The target is an HtaA domain-containing protein from Micrococcaceae.

Target sequence, whose residues carry no prefix below: MTVYPLELEWGLKNSFIAYLEALPDGRIEEHNGATRRDDVFVLPGRQQAGDNSFAFTGTIHFYGHHGVLDVTLDKFSLEHFGNRAVVYAEVSGVRIPVAQLAEVEAGDRTVLHSESVTLTDDGAAVLGGVYPPGASLAPLTIRSTH

Starting antibody Fv, with heavy (H:) and light (L:) chains each numbered sequentially: VH: EVQLQESGAELMKPGASVKISCKATGYTFSEYVTEWIKQRPGHSLEWIGEIAEFFNIVYYNEKVKGKVTFTADASSNTAYMQLSSLTSEDSAVYYCARGVQNRRYWGQGTTLTVSS VL: DIELTQSPATLSVTPGDSVSLSCRASQSVKRYLHWYQQKSHESPRLLIKYASQRLSGIPSRFSGSGSGTDFTLSINSVETEDFGVYFCQQTEGGPLTFGGGTKLDIK

Every structure and binding effect described here is computed, and none has been measured.

What happens when the starting design takes H:Y59Q, H:N102R and L:L96F?

Result: Predicted binding is stronger, and this candidate becomes the baseline. In CDR-L3, L:L96 only grazes target P24 and H66, whereas the broader phenylalanine packs against both and against D25. H:Q59 keeps the tyrosine's contact with H66 and adds a hydrogen bond to the H65 backbone. Position H:102 makes no steady contact before or after, and H:F55 loses its packing with H65. Better filling and the new bond may both help.

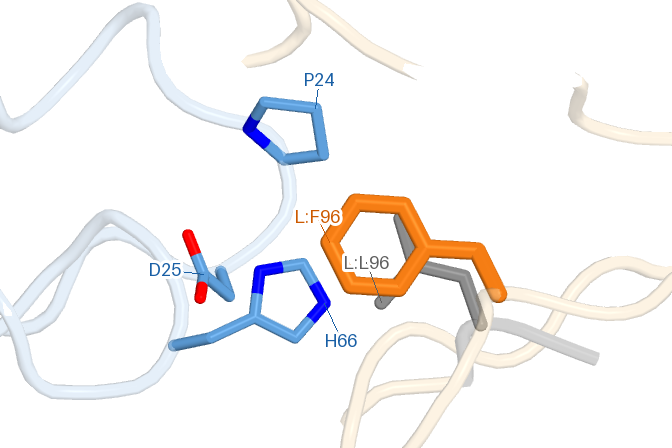
L:L96F beside target P24, D25 and H66, with the old side chain gray, the new one orange and target residues blue. Throughout, dashed lines are the polar contacts of just the one model drawn; the discussion ignores those that don't recur across predictions.

How does the baseline respond to H:R104Y, L:Y32D and L:F96A?

Result: The candidate is predicted to bind much worse, and no reliable pose emerges. Alanine removes the L:F96 ring from P24, D25 and H66, while aspartate removes the L:Y32 ring from R27. H:R104 only brushes P24 in the baseline. Lost aromatic packing is a plausible cause.

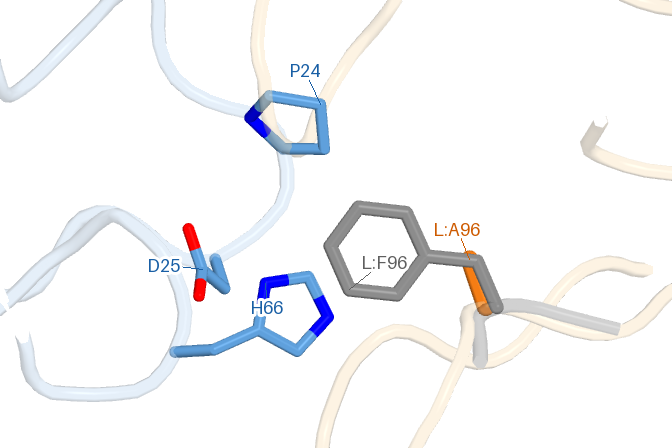
L:F96A overlaid on the baseline pose, with target P24, D25 and H66.

What about H:Y32F together with L:E92Q?

Result: This pair is computed to be highly unfavorable, with no dependable pose. H:Y32 lies at the edge of Y19 and A22, and L:E92 bonds to R27 through its backbone, which glutamine could also do. Losing a negative charge near that arginine might matter, but the contacts offer no clear explanation.

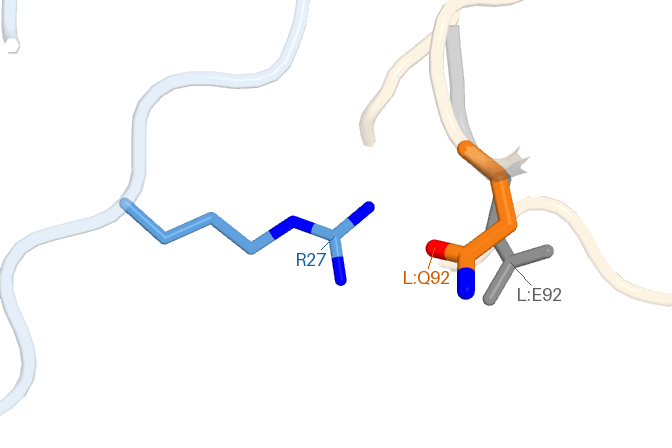
L:E92Q overlaid on the baseline pose, next to target R27.

Where do H:Y32L, H:G99Y and L:T91I lead?

Result: Predicted binding is far weaker, and the antibody's placement is uncertain. L:T91 packs against P24 and D25 and hydrogen-bonds to the P24 backbone, and isoleucine has no hydroxyl to offer. The heavy-chain positions make only glancing contacts, though a tyrosine in place of H:G99 could crowd the space by A22.

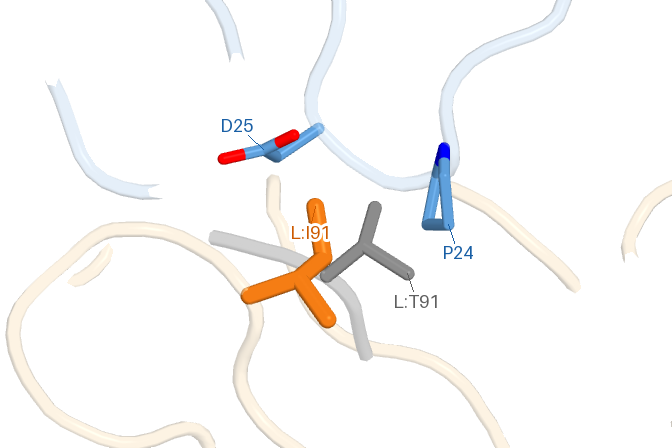
L:T91I with target P24 and D25.

What is the effect of H:E35K, H:G99P and L:Y32W?

Result: The combination is predicted to destabilize the complex severely, leaving no trustworthy pose. H:E35K reverses a charge right against P24, proline restricts the backbone at the base of CDR-H3, and tryptophan enlarges the ring resting on R27. This candidate cannot separate their effects.

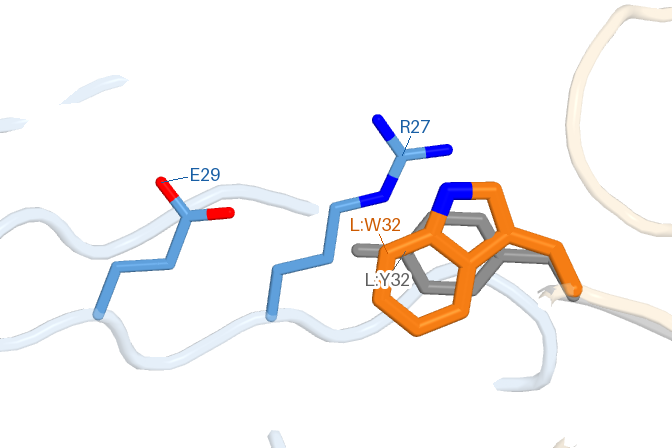
L:Y32W overlaid on the baseline pose, near target R27 and E29.

And if L:Y32W is paired with L:G93S?

Result: The pair is predicted to stabilize the complex, and both swaps enter the baseline. Where the tyrosine packs against R27, the wider tryptophan covers E29 too. Position L:93 has no steady contact either way. Elsewhere, H:Q59 gains a hydrogen bond to H66 and H:R102 engages A18, while contacts from H:F54 to Y131, H:F55 to F16 and L:G94 to H66 drop out. Since tryptophan is tolerated here, the heavy-chain swaps are the likelier problem in the previous candidate.

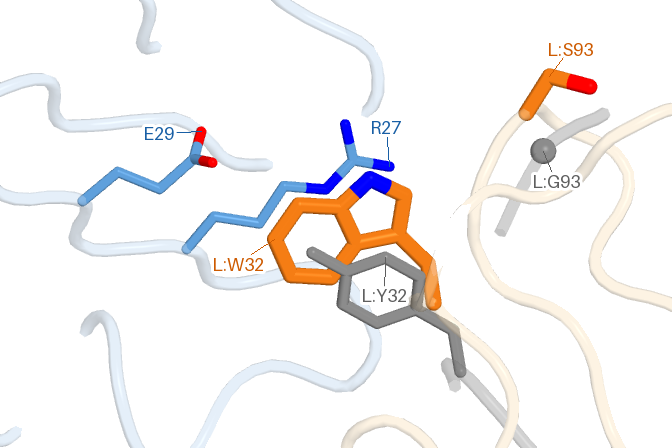
L:Y32W and L:G93S, with target R27 and E29.

How do H:E31H and H:V100T fare?

Result: Predicted binding is weaker. H:E31 hydrogen-bonds to Y131 in the baseline, but histidine merely skims Y19. Position H:100 stays peripheral as threonine. H:Q101 picks up contacts with A18 and E21, while H:R102 loses its hold on A18 and its salt bridge to E21, apparently a poor trade.

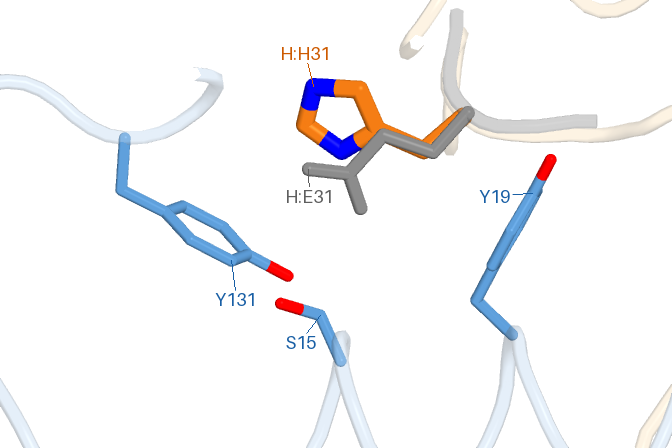
H:E31H among target S15, Y19 and Y131.

What comes of H:I57T, H:R102Y and L:G94A?

Result: The candidate is predicted to bind far worse and has no convincing pose. In the baseline, H:R102 lies along A18 and E21 and forms salt bridges with E21 and D39, which neutral tyrosine cannot reproduce. Threonine also offers less nonpolar surface than H:I57 to H65 and V68, and alanine adds a methyl near H66. The lost charge is a reasonable suspect.

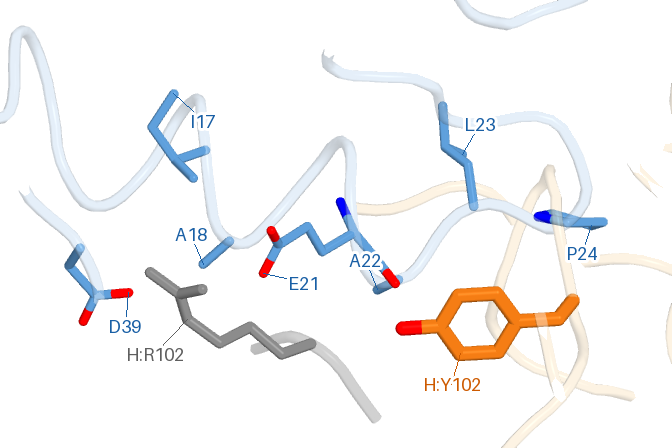
H:R102Y overlaid on the baseline pose, with target residues including A18, E21 and D39.

What do H:E35W and H:V100W do?

Result: They are computed to be strongly unfavorable, and the pose is unresolved. H:E35 already sits against P24, and H:V100 lightly touches A22. Tryptophan may simply need more room than one or both sites provide.

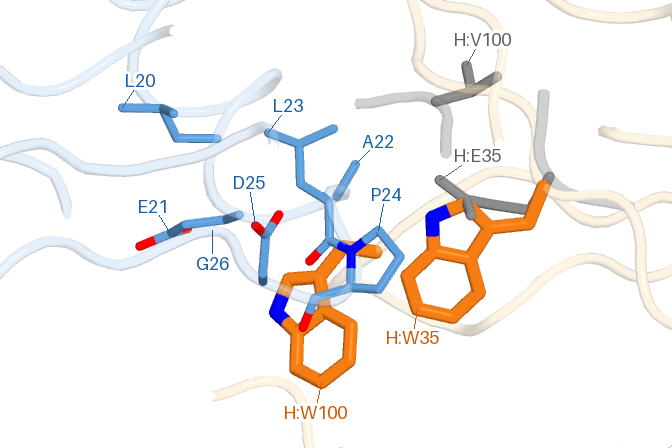
H:V100W and H:E35W overlaid on the baseline pose, beside the target stretch from L20 to G26.

How does the complex take H:E31D, H:I57Y and H:R104D?

Result: Predicted binding is much weaker, with no reliable placement. Aspartate shortens the reach of H:E31 toward Y131, and tyrosine puts a bulky ring where H:I57 meets H65 and V68. H:R104, which by now packs against P24, becomes short and negative near an acidic part of the target. Any of these could contribute.

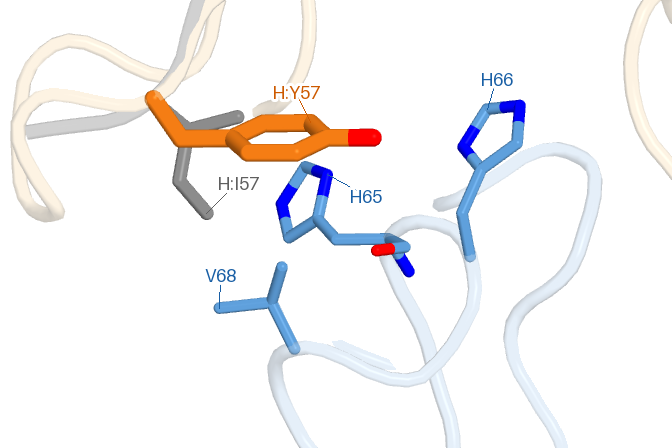
H:I57Y overlaid on the baseline pose, with target H65, H66 and V68.

What follows from H:E35L, H:A52S and H:I57L?

Result: This candidate is predicted to bind far better and becomes the baseline. H:L35 keeps the contact with P24 without a charge, which should suit the nonpolar proline ring. H:A52 only grazes Y19 and H65, whereas serine hydrogen-bonds to Y19. H:L57 preserves the packing against H65 and V68. H:E31 now packs against S15 and Y19, and H:V33 trades H65 for Y19. The gain may reflect both the removed charge and the closer fit around Y19, but no swap is tested alone.

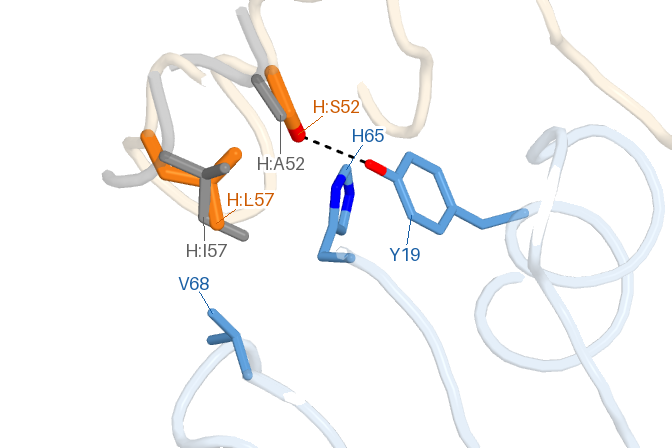
H:I57L and H:A52S, with target Y19, H65 and V68.

What changes with L:W32D and L:H34L?

Result: The swaps are predicted to destabilize the complex greatly. Aspartate forms a salt bridge with R27 but gives up the tryptophan's packing across R27 and E29. Position L:34 remains barely in contact with P24. L:K49 gains bonds to the target backbone, while H:Q59 loses its bond to the H65 backbone and its packing with H66, and H:R102 loses its backbone bond to A18. An exposed salt bridge seems a poor substitute for a broad ring here.

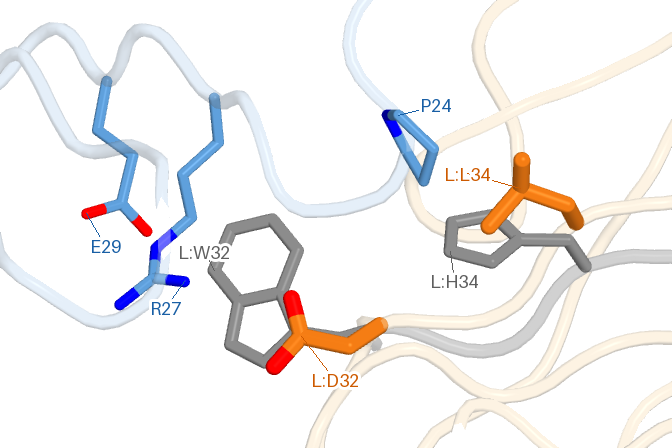
L:W32D and L:H34L, with target P24, R27 and E29.

How about H:S52T, L:W32F and L:K49Q?

Result: Predicted binding is far weaker, and the pose is doubtful. Threonine keeps a hydroxyl but adds a methyl where H:S52 bonds to Y19. Phenylalanine offers R27 and E29 a smaller ring. The framework residue L:K49 bonds to the E21 backbone, and glutamine is shorter and uncharged. These modest changes may add up.

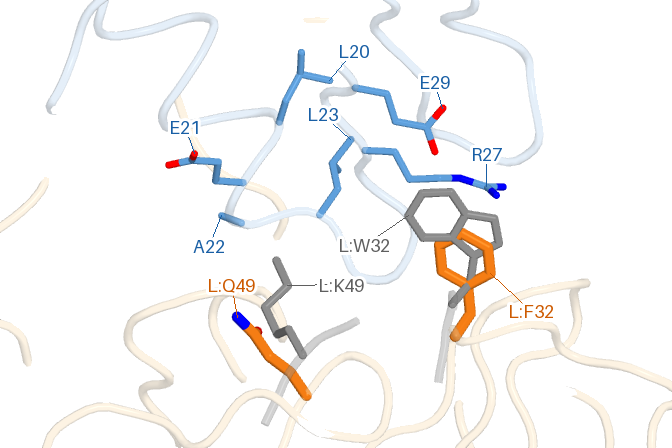
L:W32F and L:K49Q, with target residues including E21, R27 and E29.

What happens with H:E50M, H:S52Y and H:V100Y?

Result: The set is computed to be very unfavorable, without a credible pose. Methionine removes a like charge near D25, but also the carboxylate through which H:E50 can bond to H65. Tyrosines replace the small serine at Y19 and the valine beside A22, so crowding could compound that loss.

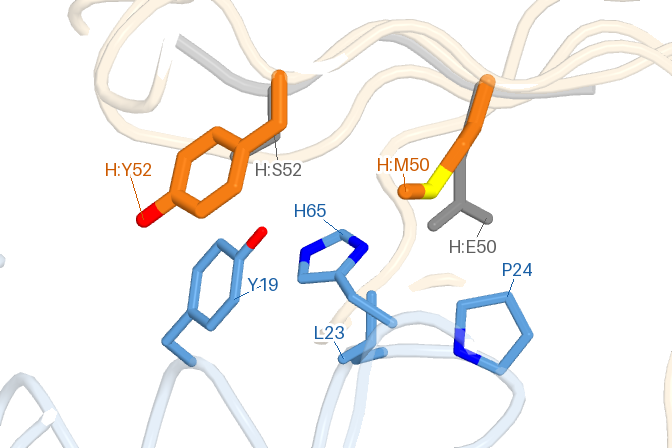
H:S52Y and H:E50M overlaid on the baseline pose, with target Y19, L23, P24 and H65.

What is the outcome of H:F55M, H:Q59S and H:Q101M?

Result: The candidate is predicted to bind worse. H:M55 still meets Y19 and H65 but loses the phenylalanine's contacts with L69 and V130. Serine appears too short to keep the hydrogen bonds from H:Q59 to H65 and H66, and H:R102 loses a bond to N14. H:M101 adds a backbone bond to A22 and packs against A22 and P24, evidently without making up the difference.

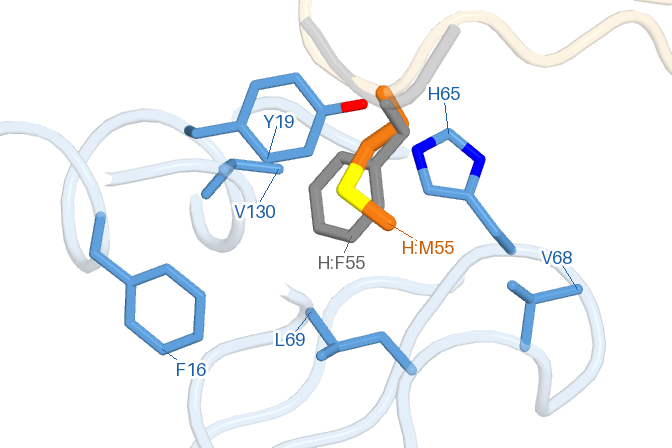
H:F55M with target residues including Y19, H65, L69 and V130.

How do H:F54Y, H:V100L and L:R31Y play out?

Result: Predicted binding is much weaker, and no pose can be trusted. H:F54 nestles among Y19, V130 and Y131, where an added hydroxyl might be hard to accommodate. H:V100 and L:R31 only brush A22 and E29, respectively, so the contacts leave the size of the loss unexplained.

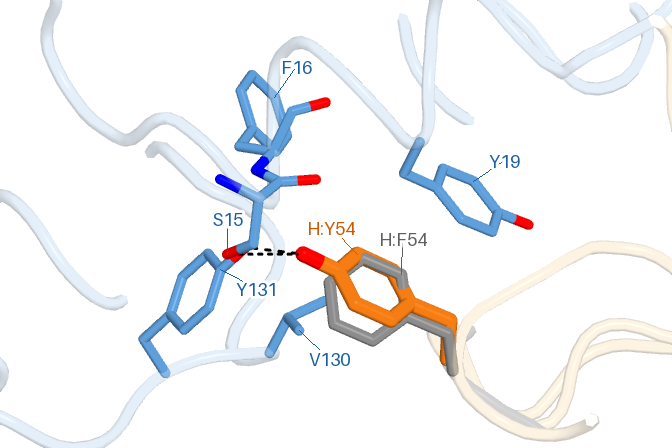
H:F54Y among target S15, F16, Y19, V130 and Y131.

The best design overall carries H:E35L, H:A52S, H:I57L, H:Q59 in place of Y59, H:N102R, L:Y32W, L:G93S and L:L96F. It is predicted to bind far better than the start, with a confidently modelled interface.

Final sequence: VH: EVQLQESGAELMKPGASVKISCKATGYTFSEYVTLWIKQRPGHSLEWIGEISEFFNLVQYNEKVKGKVTFTADASSNTAYMQLSSLTSEDSAVYYCARGVQRRRYWGQGTTLTVSS VL: DIELTQSPATLSVTPGDSVSLSCRASQSVKRWLHWYQQKSHESPRLLIKYASQRLSGIPSRFSGSGSGTDFTLSINSVETEDFGVYFCQQTESGPFTFGGGTKLDIK

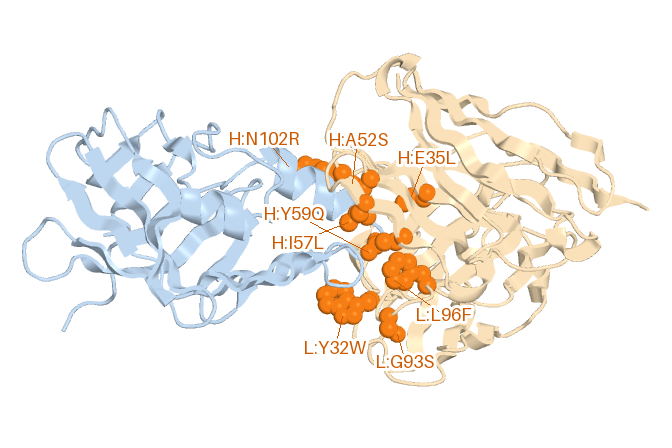
The final complex, with the target pale blue, the binder pale orange and side chains that differ from the start as orange spheres.

For this target, the predictions favor nonpolar packing around P24, supplied by H:L35 and L:F96, with L:T91 bonding to its backbone. Around Y19, L69 and V130, they favor phenylalanines at H:54 and H:55, plus a small hydroxyl at H:52 for Y19. The H65 to V68 stretch suits hydrogen-bonding partners at H:50 and H:59 and a leucine at H:57. R27 and E29 suit a broad tryptophan at L:32, while E21 and D39 pair with an arginine at H:102.

The predictions disfavor shrinking the interface aromatics, even in exchange for a salt bridge, and removing the side chains that supply these polar bonds. They also argue against lysine or tryptophan at H:35 and extra bulk at H:52, H:99 or H:100. Because every candidate combines swaps, these preferences are inferences, least certain where no reliable pose emerges.